The target was a DUF1330 domain-containing protein from Prochlorococcus.

Target sequence: MSTKGYWLKQAKIESTAQFIEYVKTVVPWLRSVGGTIIAKDVNQNSDLNEWDGGQLGVIVEFESKAAAQQAFNSSEFQEYIKYSGIENQLSLSIIG

Starting minibinder sequence: SPEIDAAIRENERKKRAHSRAFMRLLRAAMSGEDPEGAIREAQRKYNELKMHAKGLLAMIERSGEPRYEKTAAGLRVLIFILSAN

A model of the two together, with the target as the first chain:
């Protein structure tokens, strides 16, 4: 019996253009390392009808907490997040 | 266009329903509860929003009305994000 691991992230979108490019890179990469995006929550800044300043929530499922930690600590992910267009703080929670 | 305006309001309602389902799933995952039911609900709301947003974008594009250009731009981003899985 195995216990799933999860990435839980909520963050503000700071640059929509950078975020779109990051998604094009990170989503296929996540599949390659066993991550499944099980939920997303995206809200634009309704006061300005713009995506900059909007909210992002995402949950990614992995086969184990160890797998989630390995993906997070990988050189690939740590490079991708530098230019993600979202809050670049380590606000991602890893549970399992 | 009253039809497009109504569809925009419905899109906003579906965004809120999806956000509520996402928050329920987030809470279940954080608490260690079995998230299975919350996953299915979030996925259902997610698919409903994606389908509605695509239909709304198509309505706006067919209309050619420039007053909806910002809405269309936002929908393209929303659809892109919802489709990236």
């Amino acid at each position: 019996m195995s216990t799933k691991g999860y990435w839980l992230k909520q963050a503000k979108i700071e640059s929509t253009a950078q975020f779109i490019e990051y998604v094009k890179t990170v989503v296929p990469w996540l599949r390659s390392v066993g991550g499944t995006i099980i939920a997303k929550d995206v809200n634009q800044n309704s006061d300005l009808n713009e995506w900059d300043g909007g909210q992002l929530g995402v949950i990614v499922e992995f086969e184990s907490k160890a797998a989630a930690q390995q993906a997070f600590n990988s050189s690939e992910f740590q490079e991708y997040i530098k230019y993600s267009g979202i809050e670049n703080q380590l606000s991602l929670s890893i549970i399992g | 266009s009253p039809e497009i305006d109504a569809a925009i309001r419905e899109n906003e309602r579906k965004k809120r329903a999806h956000s509520r389902a996402f928050m329920r799933l987030l809470r279940a995952a954080m608490s260690g509860e079995d998230p299975e039911g919350a996953i299915r609900e979030a996925q259902r709301k997610y698919n409903e929003l994606k389908m509605h947003a695509k239909g709304l974008l198509a309505m706006i594009e067919r209309s050619g009305e420039p007053r909806y250009e910002k809405t269309a731009a936002g929908l393209r981003v929303l659809i892109f994000i919802l489709s990236a899985n």

All structures and outcomes below were predicted by computation, and none was confirmed by experiment.

## Mutant 1: T71Y and I81A

The T71Y/I81A mutant was predicted to bind far less strongly than the starting design, which remained the parent. Both swaps lay in binder helix 3. Tyr71 gained packing against target Leu48, while Ala81 kept the isoleucine's contacts with target Lys40 and Val42 but no longer reached Phe19. Losing that hydrophobic contact may have been costly, although neither swap was tested alone.

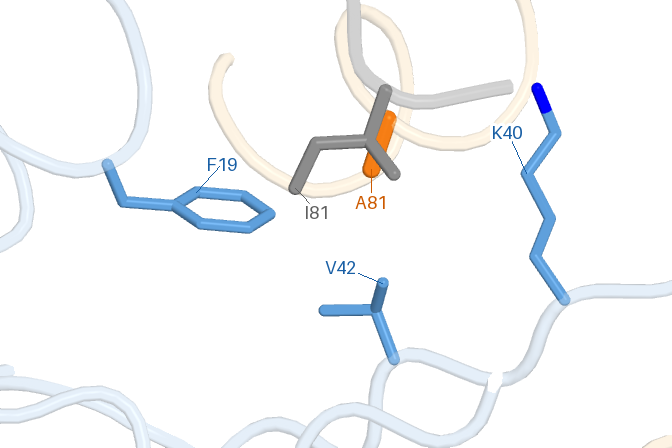
I81A beside target Phe19, Lys40 and Val42, with the old side chain gray, the new one orange and target residues blue. Only one of the repeated predictions is pictured each time, with dashes for its possible hydrogen bonds; only those that persist from model to model count as bonds in the text.

## Mutant 2: Y46E

Following Y46E, predicted binding was greatly enhanced, and this mutant became the parent. In helix 2, Tyr46 had packed against target Lys40 and hydrogen-bonded to it. Glu46 kept the packing, bonded to the lysine's backbone and formed a salt bridge with its positive side chain, plausibly a better fit. Binder Gln43 also gained a hydrogen bond to the backbone of target Ile38, while binder Ile81 lost its backbone bond to Lys40.

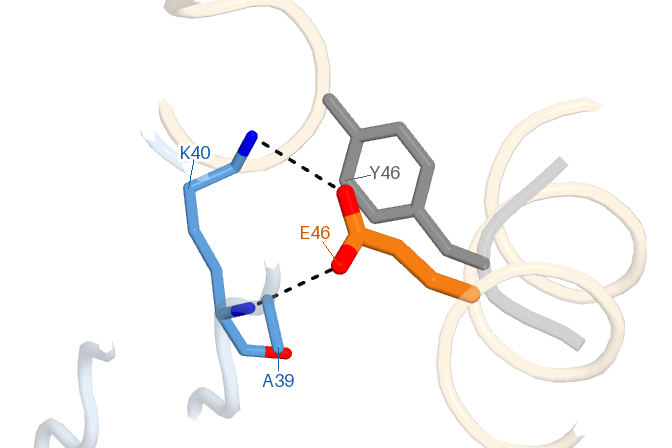
Y46E beside target Ala39 and Lys40.

## Mutant 3: E46W and K70Q

For the E46W/K70Q mutant, modelled binding persisted essentially unchanged, so the parent was kept. Trp46 gave up the glutamate's polar bonds and lay across target Ile38, Ala39 and Lys40. In helix 3, Gln70 only grazed target Asn49, where the lysine had packed. Broader packing may have offset the missing salt bridge, suggesting that a negative charge was not the only option at position 46.

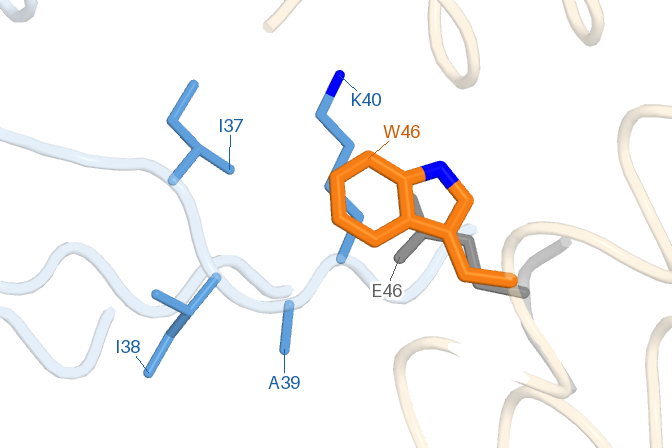
E46W with target Ile37, Ile38, Ala39 and Lys40.

## Mutant 4: F22Y and A29I

The F22Y/A29I mutant was expected to bind more strongly, and both helix 1 swaps were carried forward. Tyr22 retained most of the phenylalanine's packing on the target's strands, at Ala39, Lys40, Asp41, Gly57 and Ile59, and its hydroxyl added a hydrogen bond to the backbone of Val58. Ile29 reached target Tyr6, Leu8, Ile59 and Ile95, where alanine had made little contact. Either change could have supplied the gain.

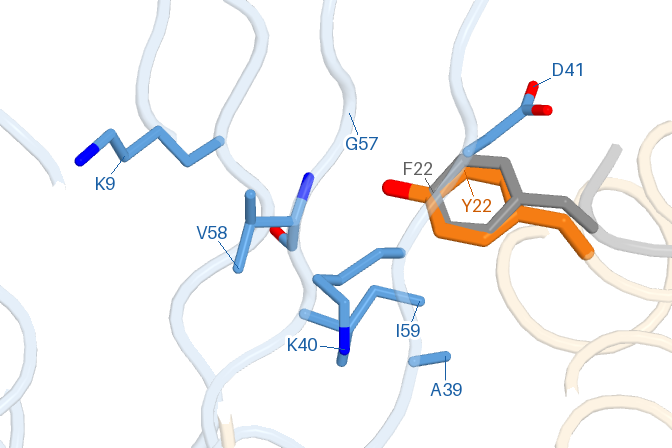
F22Y among target Ala39 to Asp41 and Gly57 to Ile59.

## Mutant 5: E12Y

Following E12Y, computed binding was about the same, and the parent stayed. Glu12, in helix 1, had packed against and hydrogen-bonded to target Asn49, whereas Tyr12 bonded to target Asp47. Exchanging one polar partner for another appeared to be an even trade.

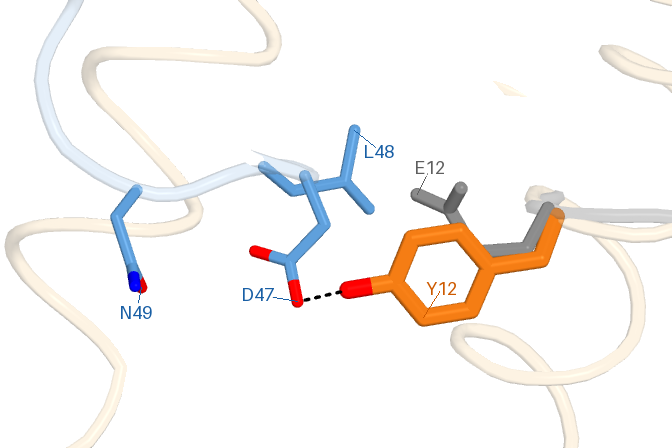
E12Y near target Asp47, Leu48 and Asn49.

## Mutant 6: Y22D and F80Y

For the Y22D/F80Y mutant, predicted binding deteriorated sharply, and the pair was dropped. Asp22 lost most of the ring's packing and the bond to target Val58, and it placed a negative charge beside target Asp41. Tyr80, in helix 3, met target Ile20 and Val23 as phenylalanine had. Lost packing and charge repulsion at position 22 were therefore the likelier causes.

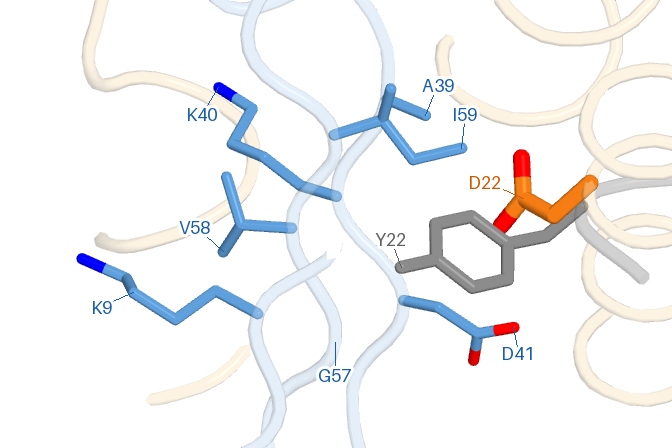
Y22D with target Ala39 to Asp41 and Gly57 to Ile59.

## Mutant 7: A42P and F80A

The A42P/F80A mutant was predicted to bind less strongly and was set aside. Ala80 was too short to replace the phenylalanine against Ile20 and Val23 on the target's helix. Binder Ala42 had scarcely contacted the target, but proline lacks a backbone amide hydrogen and may have disturbed helix 2. The two effects could not be separated.

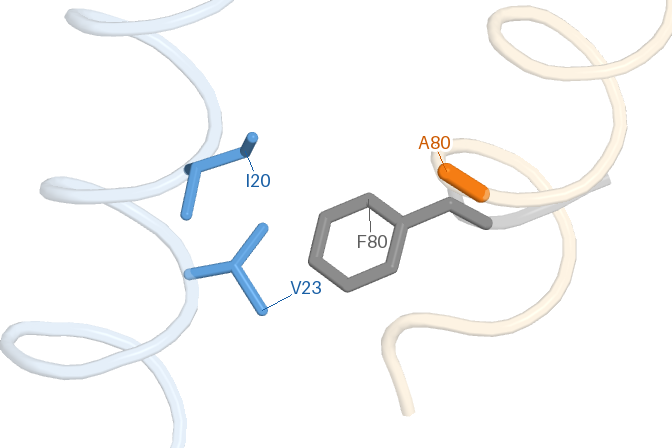
F80A opposite target Ile20 and Val23.

## Mutant 8: Y22H and E46D

Following Y22H and E46D, modelled binding was greatly reduced, and neither swap was kept. His22 stayed against target Ala39 to Asp41 and bonded to the Lys40 backbone, but lost the strand from Gly57 to Ile59. Asp46, one methylene shorter than glutamate, lost both the salt bridge and the hydrogen bond to target Lys40. Insufficient reach may have mattered at both positions.

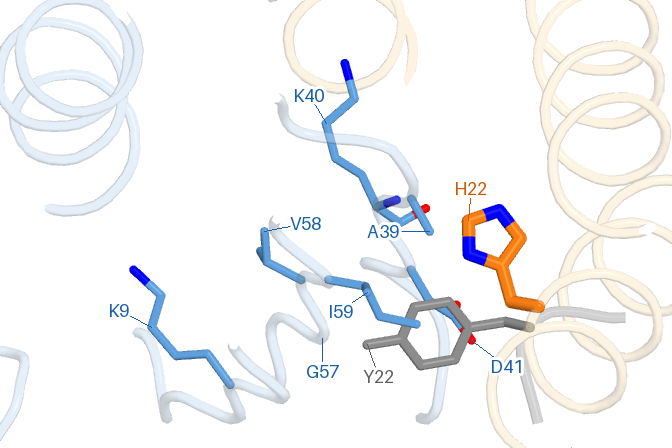
Y22H beside target Ala39 to Asp41 and Gly57 to Ile59.

## Mutant 9: V77M and N85D

For the V77M/N85D mutant, expected binding held roughly steady, leaving the parent in place. Met77, in helix 3, added target Phe19 to the valine's contacts with Thr16 and Trp51. At the binder's C-terminus, Asp85 lost the hydrogen bonds to target Arg31 and Lys40. The changes may have cancelled, or each may have mattered little.

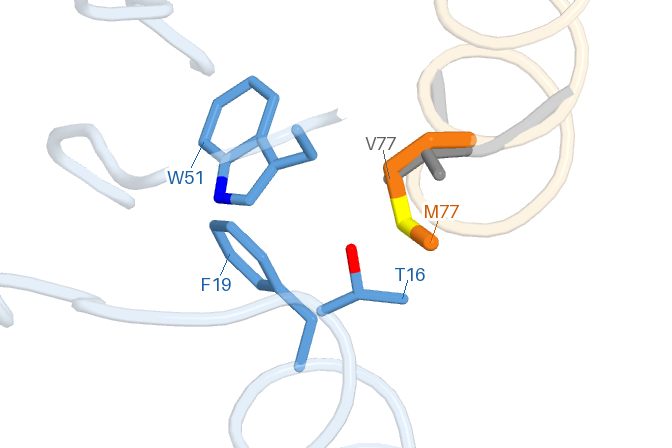
V77M with target Thr16, Phe19 and Trp51.

## Mutant 10: L75R

The L75R mutant was computed to bind far less strongly and was discarded. Leu75, in helix 3, had only brushed target Asn49, and Arg75 made no lasting contact, so local contacts did not explain the drop. However, the binder shifted on the target, and its Phe80 left target Ile20 and Val23. The leucine may have helped hold helix 3 in position in a way that a charged side chain could not.

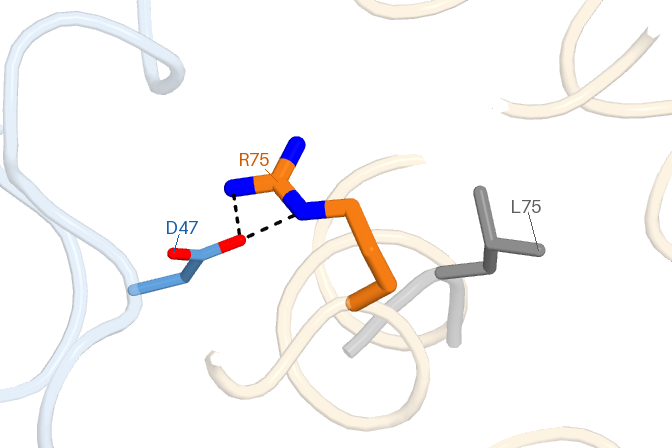
L75R near target Asp47, with the old binder superimposed on the new pose.

## Mutant 11: D5E

Following D5E, predicted binding was effectively unaltered, and the parent was retained. Neither acidic side chain made a stable target contact from this site early in helix 1, consistent with the lack of effect.

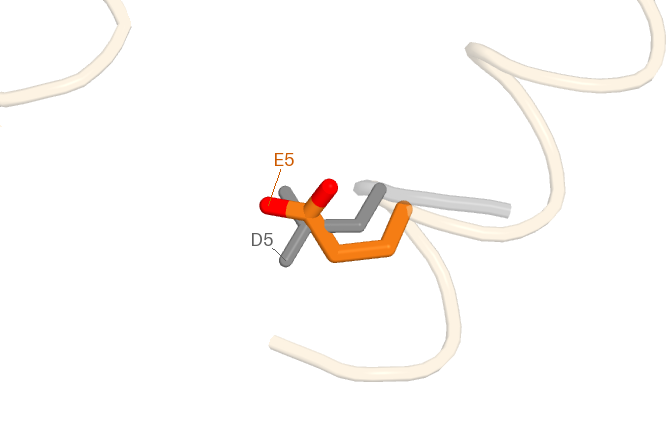
D5E, with no target residue close enough to be drawn.

## Mutant 12: Y22R and K70E

For the Y22R/K70E mutant, computed binding deteriorated greatly, so the parent stood. Arg22 kept packing only against target Asp41 and Gly57 and lost the bond to Val58. Glu70 still lay against target Glu50, but now set like charges together. Both the poorer fit and the repulsion may have contributed.

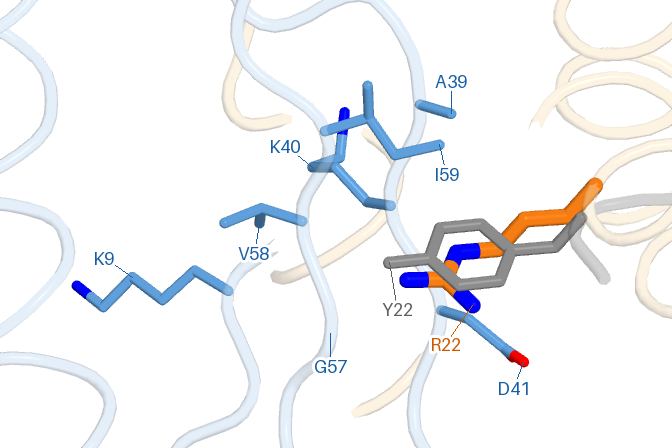
Y22R among target Ala39 to Asp41 and Gly57 to Ile59.

## Mutant 13: K15A and H18N

The K15A/H18N mutant was predicted to bind more strongly and became the parent. In helix 1, Ala15 gave up hydrogen bonds to target Gln44 and Asn49, while Asn18 preserved the histidine's bond to the backbone of target Lys40. These contacts alone did not explain the gain. The smaller side chains may have let the binder settle better, since its Tyr22 gained packing with target Val58, its Leu25 met target Ile38, and its Gly74 backbone bonded to target Trp51, although some other packing was lost.

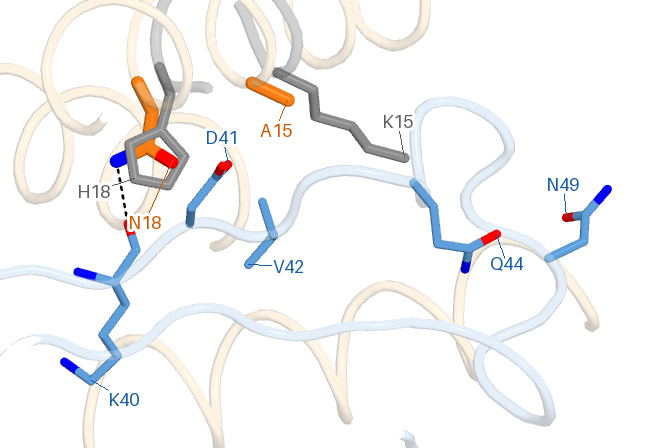
H18N and K15A with target Lys40, Asp41, Val42, Gln44 and Asn49.

## Mutant 14: I29A

Following I29A, modelled binding was largely unaltered, and the parent kept Ile29. Returning to alanine removed packing against target Tyr6, Ile59 and Ile95, although binder Leu26 picked up Ile59. Bulk at position 29 thus seemed dispensable in this parent, which pointed to F22Y as the likelier source of the gain in mutant 4.

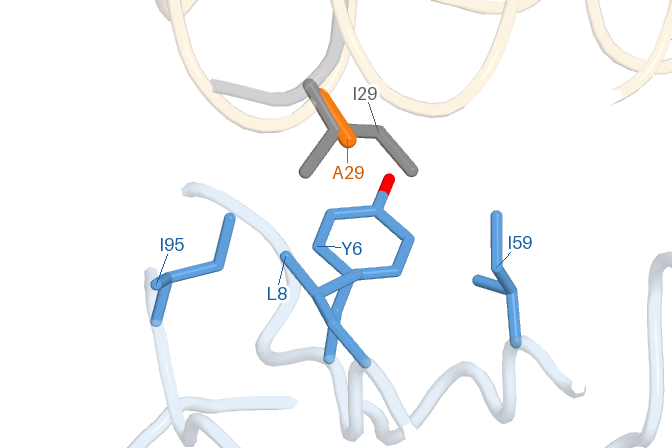
I29A beside target Tyr6, Leu8, Ile59 and Ile95.

## Mutant 15: N18Y and Y22Q

For the N18Y/Y22Q mutant, predicted binding fell steeply, and the swaps were not adopted. Tyr18 kept the bond to the backbone of target Lys40 and added packing there. Gln22, like histidine before it, bonded to that backbone but lost target Gly57 to Ile59. The repeated pattern suggested that position 22 needed to span both strands.

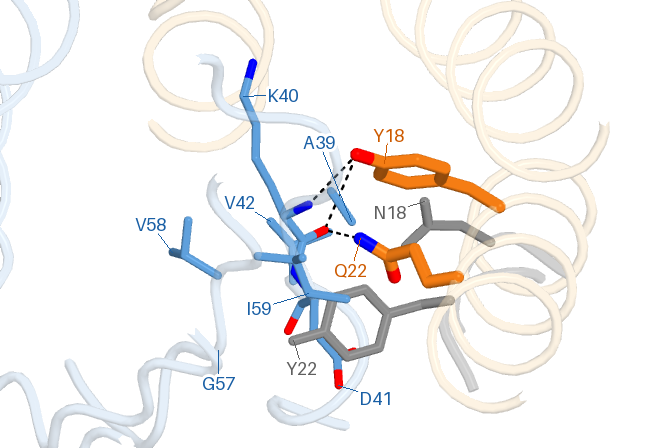
Y22Q and N18Y with target Ala39 to Val42 and Gly57 to Ile59.

## Mutant 16: I8T and M30R

The I8T/M30R mutant was expected to bind about as strongly as the parent, which was kept. In helix 1, neither Ile8 nor Thr8 engaged the target. Arg30 rested against target Leu8 as methionine had, presumably using the nonpolar part of its long side chain.

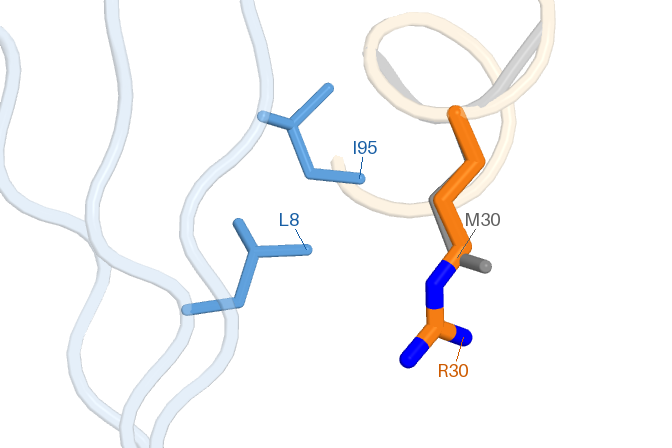
M30R near target Leu8 and Ile95.

## Mutant 17: N11F and L82M

Following N11F and L82M, computed binding was much the same, and the parent stayed. Phe11 in helix 1 and Met82 in helix 3 turned glancing contacts into packing against target Leu48 and Val42, respectively. Meanwhile, binder Leu25, Lys70 and Gly74 lost their contacts with target Ile38, Asn49 and Trp51, perhaps offsetting the additions.

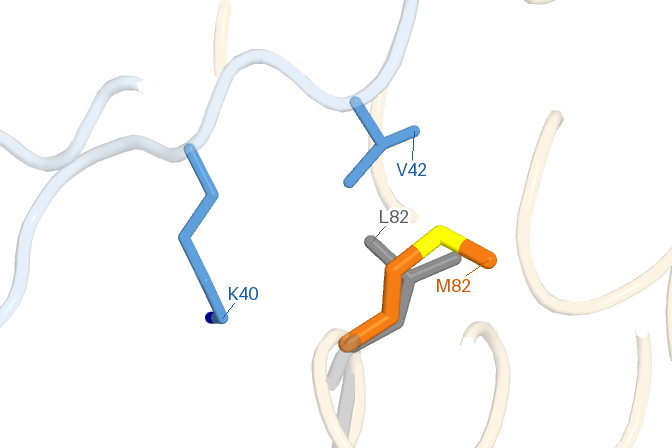
L82M beside target Lys40 and Val42.

## What the predictions favored

The best design was mutant 13, which carried K15A, H18N, F22Y, A29I and Y46E and was predicted to bind far more strongly than the starting design.

Final sequence: SPEIDAAIRENERKARANSRAYMRLLRAIMSGEDPEGAIREAQRKENELKMHAKGLLAMIERSGEPRYEKTAAGLRVLIFILSAN

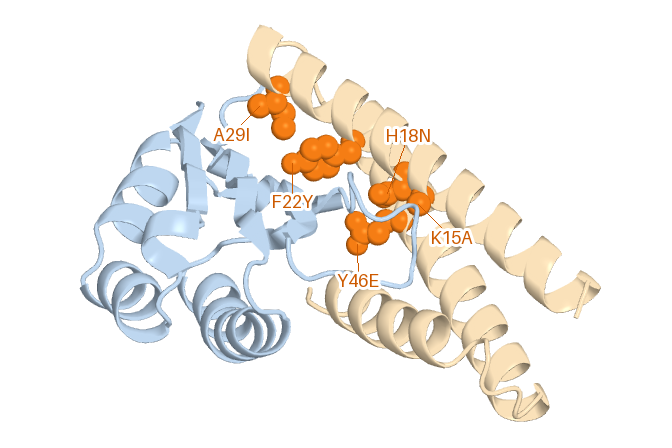
The final complex, with the target pale blue, the binder pale orange and side chains that differ from the start shown as orange spheres.

The predictions favored a large aromatic ring at binder position 22, spanning the target strands at Ala39 to Asp41 and Gly57 to Ile59. Tyrosine, which also bonded to the Val58 backbone, appeared best. Every mutant with aspartate, histidine, arginine or glutamine there fared far worse, though each carried a second swap.

Target Lys40 was the main polar partner. Glutamate at binder position 46 gave the clearest single gain, tryptophan appeared a workable alternative, and aspartate seemed too short. Nearby, the models preferred the smaller pair of Ala15 and Asn18 on the binder.

Along helix 3, they favored keeping large hydrophobic side chains: Phe80 against target Ile20 and Val23 and Ile81 against target Phe19, both inferred from paired swaps, and Leu75 despite its minimal target contact. Binder positions 5, 8, 11, 12, 29, 30, 77, 82 and 85 tolerated the swaps tried, without benefit. The changes to avoid were arginine at 75 and, less certainly, proline within helix 2, alanine at 80 or 81, and acidic side chains beside target Asp41 or Glu50.